# Design review: a minibinder against a GatB/YqeY domain-containing protein

Target, a GatB/YqeY domain-containing protein from Actinomycetes: MTSQLVRLAERFTQHSIPQYDQRMSKIKNNLQADIIESMKNGDKVRTGTLRMLLAAVIVEETSGSKHDINEEQFLKLVAREAKKRHESAQIYTDAGRQELADNELAEAKVLEEFLPAQLDDAELRDVINQAIAAVEADTGAAPTMKQMGAVMKQAQQLVAGRADGKRVSTAVRELLQ

Starting binder, 63 residues: MRPMTNLEAVEAYQAGEISEADFEAYIDRNPPAFAERARKLLAYVREYGEPFTPEEIARHFGR

The predicted pose of the binder on its target:
């Protein structure tokens, strides 16, 4: 019996260059090219992760009215998919299943290649100090926890998707204490 | 009689042992986490006519 790998290779061979239909979205074309490259390199984790991401794009494009997603929608989709892997990894870690947690984290790293570079802790602290300074400039006084909402609004604008919202809120609380 | 596992259901669908309609009904009877992943697989197979490998199925469905 022909293995799944042989059948996949046969299908991709049949759909090589001609399968890049100009009617496909740029995002799907780019993902398909990345998948083909990762298959040629034997990178099974990347291949499986990207194929599931492409599947997620298809589901998004067929929910409600059929439409092509744009770059902003794609980045939100990728961020959501990466967050799910981190949540699953934590569940596996808490259950003592570290091997499965590591698999989830490996997939998250592949997905995060599509996202803007994430702020490290020092960079995040700097951004939040800028947000605090902006609120202080506006109100005339150093903010306290009573101004958490105003600080969060400024911080989220400055972070611009480079840190998860829970991570931002935790850091703001630490700096306003 | 042993109920079909989620991994077995995905494998059966891809092997043509159950229909797409039967697979959709199976998806609808399952918890949201499985259903979400299974709908992605279904959408991919519909779009490209290309099944996931056994390794990919085990990774995504065989926890």
């Amino acid at each position: 019996m022909t293995s799944q790998l042989v059948r996949l290779a046969e299908r991709f061979t049949q759909h090589s260059i001609p399968q890049y239909d100009q009617r496909m979205s740029k995002i799907k074309n780019n993902l398909q090219a990345d998948i083909i490259e990762s298959m040629k390199n034997g990178d099974k984790v990347r291949t499986g992760t990207l194929r599931m991401l492409l599947a997620a794009v298809i589901v998004e494009e067929t929910s409600g009215s059929k439409h092509d997603i744009n770059e902003e929608q794609f980045l939100k989709l990728v961020a959501r998919e990466a967050k799910k892997r981190h949540e699953s990894a934590q569940i596996y870690t808490d259950a003592g299943r570290q091997e499965l947690a590591d698999n989830e984290l490996a997939e998250a790293k592949v997905l995060e290649e599509f996202l803007p570079a994430q702020l490290d802790d020092a960079e995040l602290r700097d951004v939040i100090n800028q947000a605090i300074a902006a609120v202080e400039a506006d109100t005339g006084a150093a903010p306290t926890m009573k101004q958490m909402g105003a600080v969060m609004k400024q911080a989220q604008q400055l972070v611009a998707g480079r840190a998860d919202g829970k991570r931002v809120s935790t850091a703001v609380r630490e700096l306003l204490q | 009689m042993r109920p079909m596992t989620n991994l077995e259901a995905v494998e059966a669908y891809q092997a043509g042992e159950i229909s797409e309609a039967d697979f959709e009904a199976y998806i609808d009877r399952n918890p949201p986490a499985f259903a979400e992943r299974a709908r992605k697989l279904l959408a991919y197979v519909r779009e490209y006519g290309e099944p996931f490998t056994p390794e990919e199925i085990a990774r995504h469905f065989g926890r």

The site centres on a target helix that presents a nonpolar surface of Met52, Leu54, Ala55, Ala56, Ile58 and Val59. Around it lie the target's charged Lys44, Arg51, Glu81, Lys84, Arg85 and Glu107. The binder meets this site with helix 3, helix 4 and the loop between them. Every structure and every effect on binding described here is a computational prediction, not a measurement.

Each design is built on the current lead, initially the starting binder, and compared with it. All replacements are in the binder.

1. E24M and E50R replace Glu24 in helix 2, which has no consistent target contact, and loop residue Glu50, which grazes the target's Arg51. The design is expected to be a much weaker binder. No reliable complex is predicted; repulsion between the new arginine and Arg51 is one possible cause.

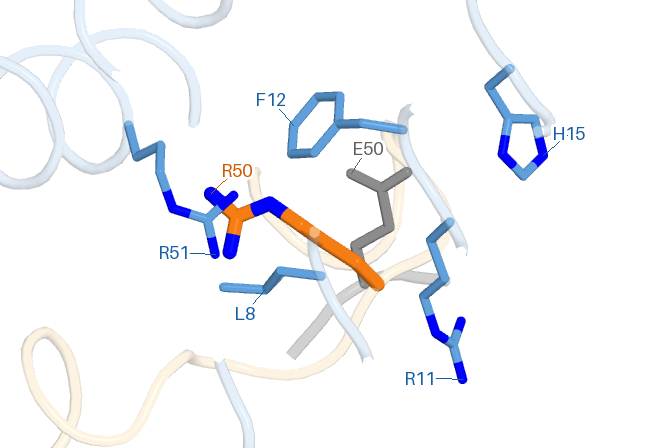
E50R is overlaid on the lead's pose near target Arg11, His15 and Arg51, with the old side chain gray, the new one orange and target residues blue. Only one of the repeated predictions is pictured each time, with dashes for its possible hydrogen bonds; the description keeps to bonds found in a majority of the models.

2. K40Y and Y44E alter helix 3. Lys40 lies against target Met52, Ala55, Ala56 and Val59 and forms a salt bridge with Glu81, while Tyr44 hydrogen-bonds to target Arg51 and covers Leu54 and Ala55. Weaker binding is expected. The binder adopts a different pose, with Tyr40 among target Lys28, Asn29, Gln32, Leu54 and Ile58, and Glu44 against target Ile36. A carboxylate probably suits the nonpolar surface beneath Tyr44 poorly.

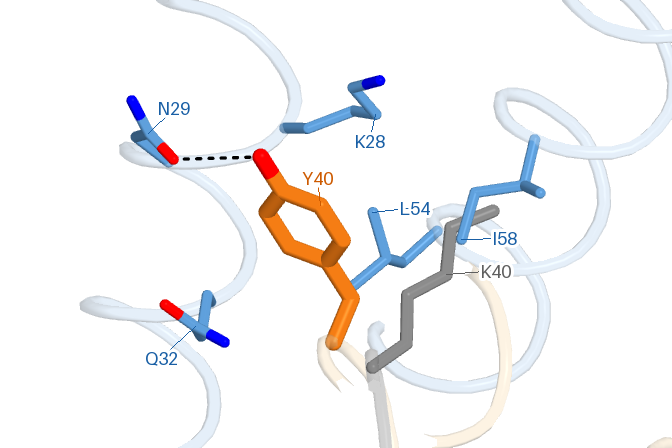
K40Y appears with target Lys28, Asn29, Gln32, Leu54 and Ile58, with the old binder overlaid on the new pose.

3. Y48F removes a hydroxyl from Tyr48, which rests on target Met24, Leu54 and Ile58. F52Y adds one to loop residue Phe52, which rests on target Arg51 and Met52. The prediction is a much weaker binder, with no dependable placement on the target. Burying a hydroxyl beside Met52 may be costly, but either replacement could be responsible.

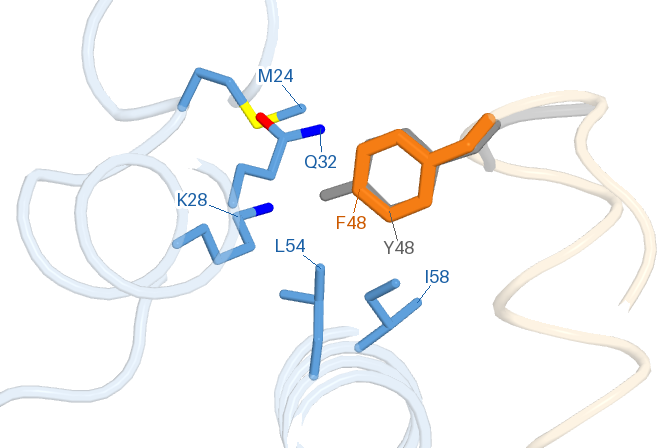
Y48F is shown near target Met24, Leu54 and Ile58.

4. E56S and H60K change helix 4, where Glu56 forms a salt bridge with target Arg51, and His60 touches target Met52 and hydrogen-bonds to the Gly48 backbone. This pair is expected to bind much more weakly, and its pose is uncertain. Removing an acid and adding a base plausibly makes the helix a poorer partner for Arg51.

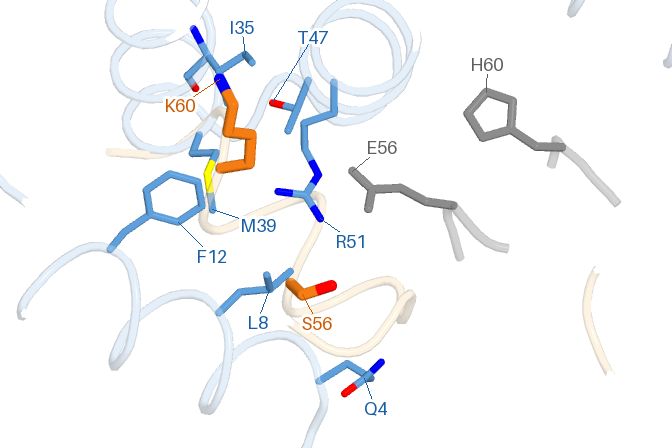
E56S and H60K are overlaid on the lead's pose, with target residues including Met39, Thr47 and Arg51.

5. Q14H changes a helix 1 residue with no stable target contact, and A43W enlarges Ala43, which sits against target Ile58. A much weaker binder is expected. The complex cannot be modelled with confidence, perhaps because tryptophan is too bulky for the gap between the helices.

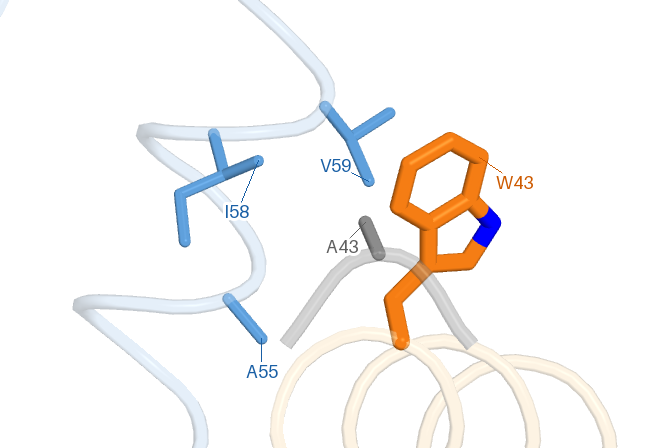
A43W is shown beside target Ala55, Ile58 and Val59.

6. E36R, E50Q and F52Y come together. Glu36 in helix 3 pairs with target Lys84, Glu50 brushes target Arg51, and Phe52 covers Arg51 and Met52. Predicted binding is much weaker, and no trustworthy pose emerges. Arg36 could repel Lys84, although the loop replacements may matter as much.

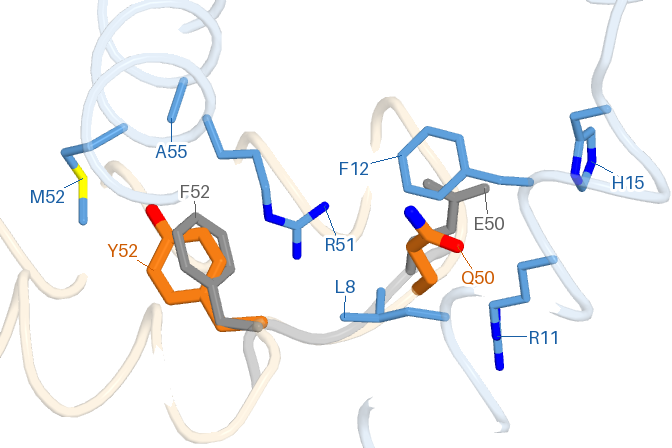
E50Q and F52Y are overlaid on the lead's pose near target Arg51, Met52 and Ala55.

7. K40Y, Y48I and H60L span both interface helices. Lys40 pairs with target Glu81 but also sits near the positive Lys84 and Arg85. Tyr48 contacts target Met24, Leu54 and Ile58, and His60 meets target Gly48 and Met52. The design is expected to be a stronger binder and becomes the current lead, carrying all three replacements forward. Tyr40 keeps the lysine's nonpolar contacts and hydrogen-bonds to Glu81, Ile48 keeps the tyrosine's partners, and Leu60 stays on Met52. Relief of charge repulsion at position 40 may help, though no replacement is tested alone. Unlike design 2, this one retains Tyr44, which may hold Tyr40 over this patch.

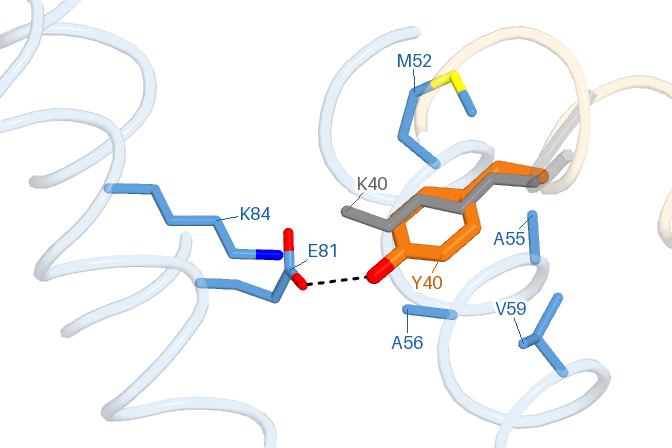
K40Y is shown with target Met52, Ala55, Ala56, Val59, Glu81 and Lys84.

8. R46H, E56Y and R59Q replace Arg46, which has no lasting target contact, Glu56, which pairs with target Arg51, and Arg59, which now leans on target Val45. The result is expected to be a much weaker binder. Tyr56 hydrogen-bonds to the target's Gly48 backbone and touches Met52, while Gln59 scarcely reaches target Asn103 and Glu107. The binder's Glu50 and Glu55 also lose their packing. The new contacts probably fail to compensate for the missing Arg51 salt bridge.

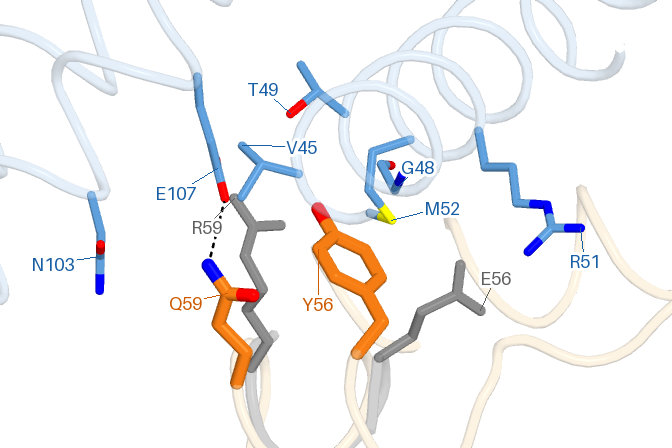
E56Y and R59Q are shown with target Gly48, Arg51, Met52, Asn103 and Glu107.

9. A43V enlarges Ala43, which only skims target Ala55, Ile58 and Val59. R63M replaces the terminal Arg63, which has a backbone hydrogen bond with target Tyr92. Stronger binding is expected, and both replacements enter the current lead. Val43 settles against Ile58 and Val59, whereas Met63 finds no consistent partner. Valine likely fills a small nonpolar gap, outweighing losses that include a salt bridge from binder Glu47 to target Lys28.

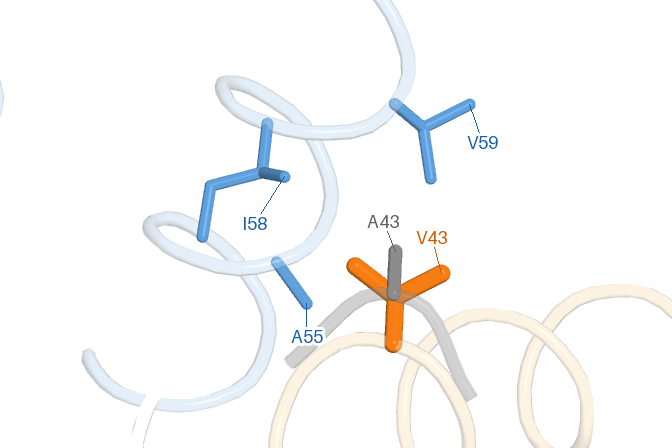
A43V is shown with target Ala55, Ile58 and Val59.

10. F52Y and E56N alter two partners of target Arg51: Phe52, which also contacts Met52, and Glu56, which supplies a salt bridge. The design is expected to bind much more weakly and has no well-defined pose. This fits a preference for a nonpolar ring and a negative charge beside Arg51, without separating the two.

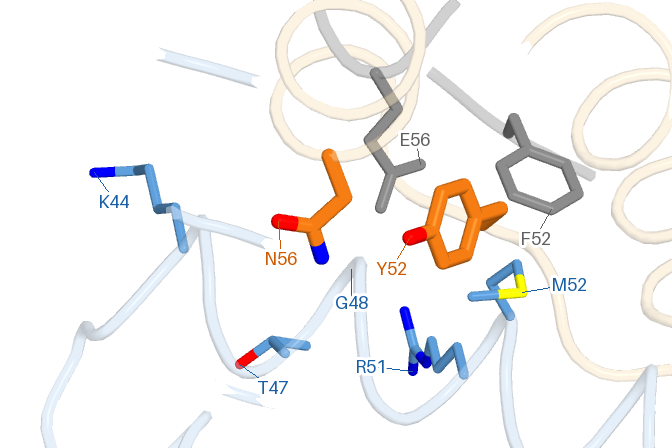
F52Y and E56N are shown near target Gly48, Arg51 and Met52.

11. Y40W, E47Q and E50H are combined. Tyr40 covers the target patch from Met52 to Val59 and bonds to Glu81, Glu47 lies on target Ile58, and Glu50 has a backbone hydrogen bond with target Arg51. A much weaker binder is predicted, without a reliable pose. Tryptophan may be too large to reproduce the fit of tyrosine, and losing two acids could also contribute.

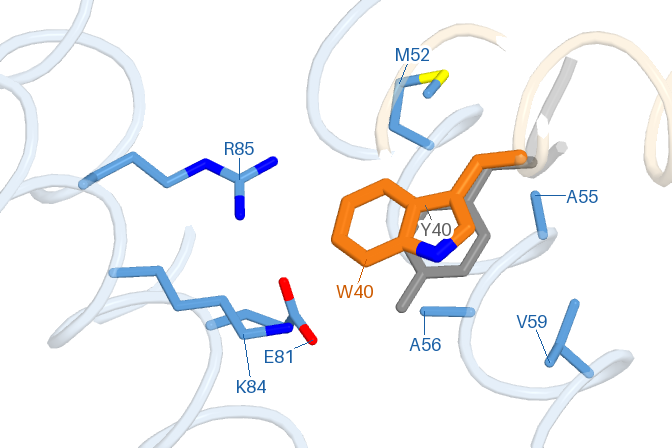
Y40W is shown among target Met52, Ala55, Val59, Glu81 and Lys84.

12. V43A trims Val43, which contacts target Ile58 and Val59, and Y44F removes the hydroxyl from Tyr44, which hydrogen-bonds to target Arg51. Binding is expected to be much weaker. The pose shifts: Ala43 hardly reaches its partners, Phe44 keeps its packing without the hydrogen bond, and binder Arg37 loses its salt bridge to target Glu107. Both replacements plausibly loosen helix 3.

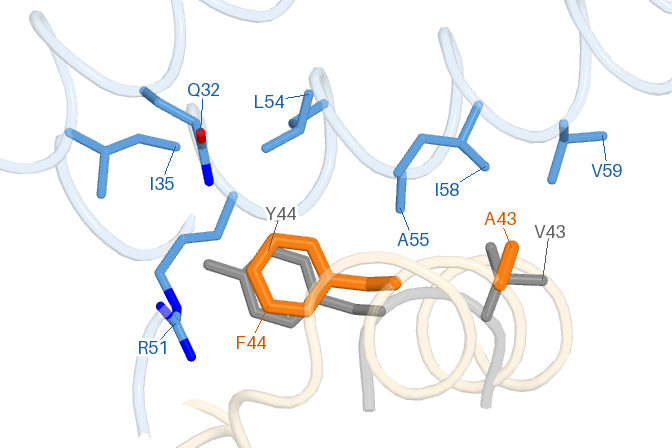
Y44F and V43A are shown with target Arg51, Leu54, Ala55, Ile58 and Val59.

13. Y40S and R59Y replace Tyr40, with its nonpolar contacts and bond to target Glu81, and Arg59, which lies against target Lys44 and Val45. This design is expected to be a much weaker binder. Ser40 touches only target Met52, and Tyr59 only Val45. Uncovering the patch beneath Tyr40 is the likelier cause.

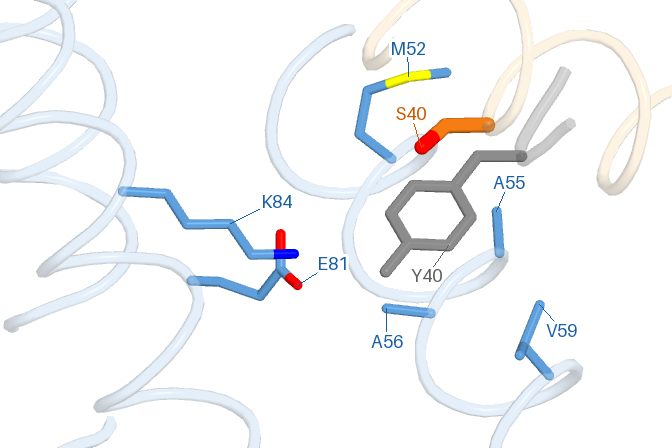
Y40S is shown with target Met52, Ala55, Ala56, Val59 and Glu81.

14. R37Y and Y40V change Arg37, which forms salt bridges with target Glu104 and Glu107, and Tyr40, which spans the nonpolar patch to reach target Glu81. Much weaker binding is expected, and the binder's placement is unresolved. Tyrosine cannot replace the salt bridges, and valine is probably too short to fill the space at position 40.

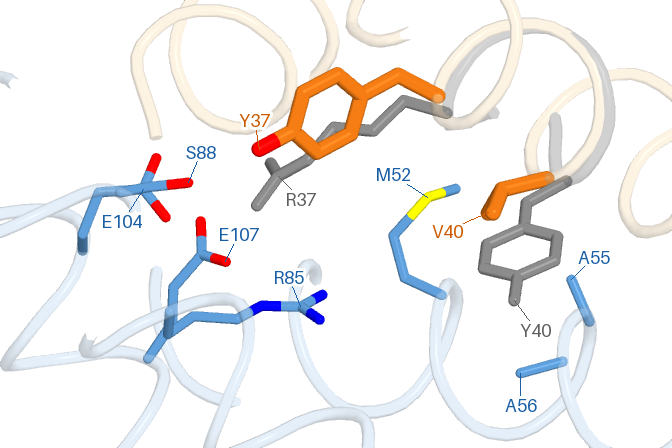
Y40V and R37Y are overlaid on the lead's pose near target Met52, Arg85, Glu104 and Glu107.

15. E36F and Y44F replace Glu36, the salt-bridge partner of target Lys84, and Tyr44, which bonds to target Arg51 and covers Leu54 and Ala55. The expectation is a much weaker binder. Phe36 lies against target Lys84 and Arg85, Phe44 retains packing with Arg51 and Ala55, and both Phe44 and Ile48 lose Leu54. Nonpolar contact seems a poor substitute for the two polar interactions.

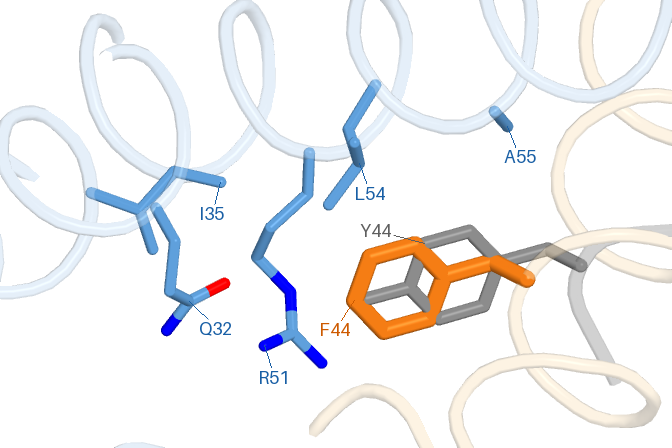
Y44F is shown near target Arg51, Leu54 and Ala55.

16. R59F replaces Arg59, which rests on target Lys44 and Val45, and M63F replaces Met63, which has no regular partner. The design is expected to be a stronger binder and becomes the current lead. Phe59 reaches target Val45, Asn103, Ala106 and Glu107, while Phe63 makes no stable contact. Binder Glu50 also gains a salt bridge to target Arg51. Broader packing by Phe59 is the likeliest explanation, though its effect is not isolated.

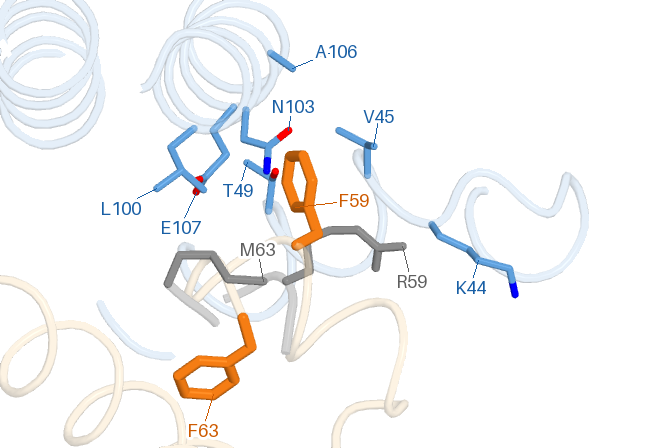
R59F and M63F are shown with target Val45, Leu100, Asn103, Ala106 and Glu107.

Design 16 is the best overall and is expected to be a much stronger binder than the start, with a confidently predicted interface. It carries K40Y, A43V, Y48I, R59F, H60L and R63F.

Final binder: MRPMTNLEAVEAYQAGEISEADFEAYIDRNPPAFAERARYLLVYVREIGEPFTPEEIAFLFGF

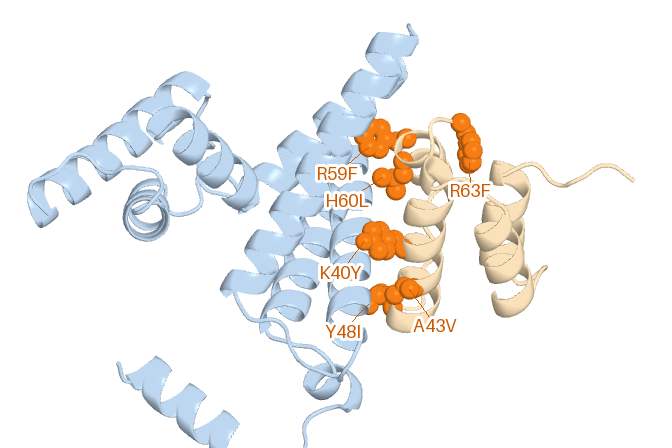
The final complex shows the target in pale blue, the binder in pale orange and side chains changed from the start as orange spheres.

The predictions favor closely fitted nonpolar side chains along the target's central helix, although every preference is inferred from replacements made in combination. On binder helix 3, Tyr40 covers the Met52 patch and bonds to Glu81, Val43 fills the gap at Ile58 and Val59, and Ile48 meets Leu54 and Ile58. On helix 4, Leu60 covers Gly48 and Met52, and Phe59 extends the interface toward Ala106. Position 63 shows no clear role.

They also favor keeping the polar partners. Target Arg51 is surrounded by the binder's Tyr44 hydroxyl, Phe52 ring, Pro51 backbone and acidic Glu50 and Glu56. At the rim, binder Glu36 pairs with Lys84, and binder Arg37 with Glu104 and Glu107. The predictions argue against removing these charges, replacing Tyr44 with phenylalanine or glutamate, adding a hydroxyl at 52, shrinking position 40, or placing tryptophan at 40 or 43.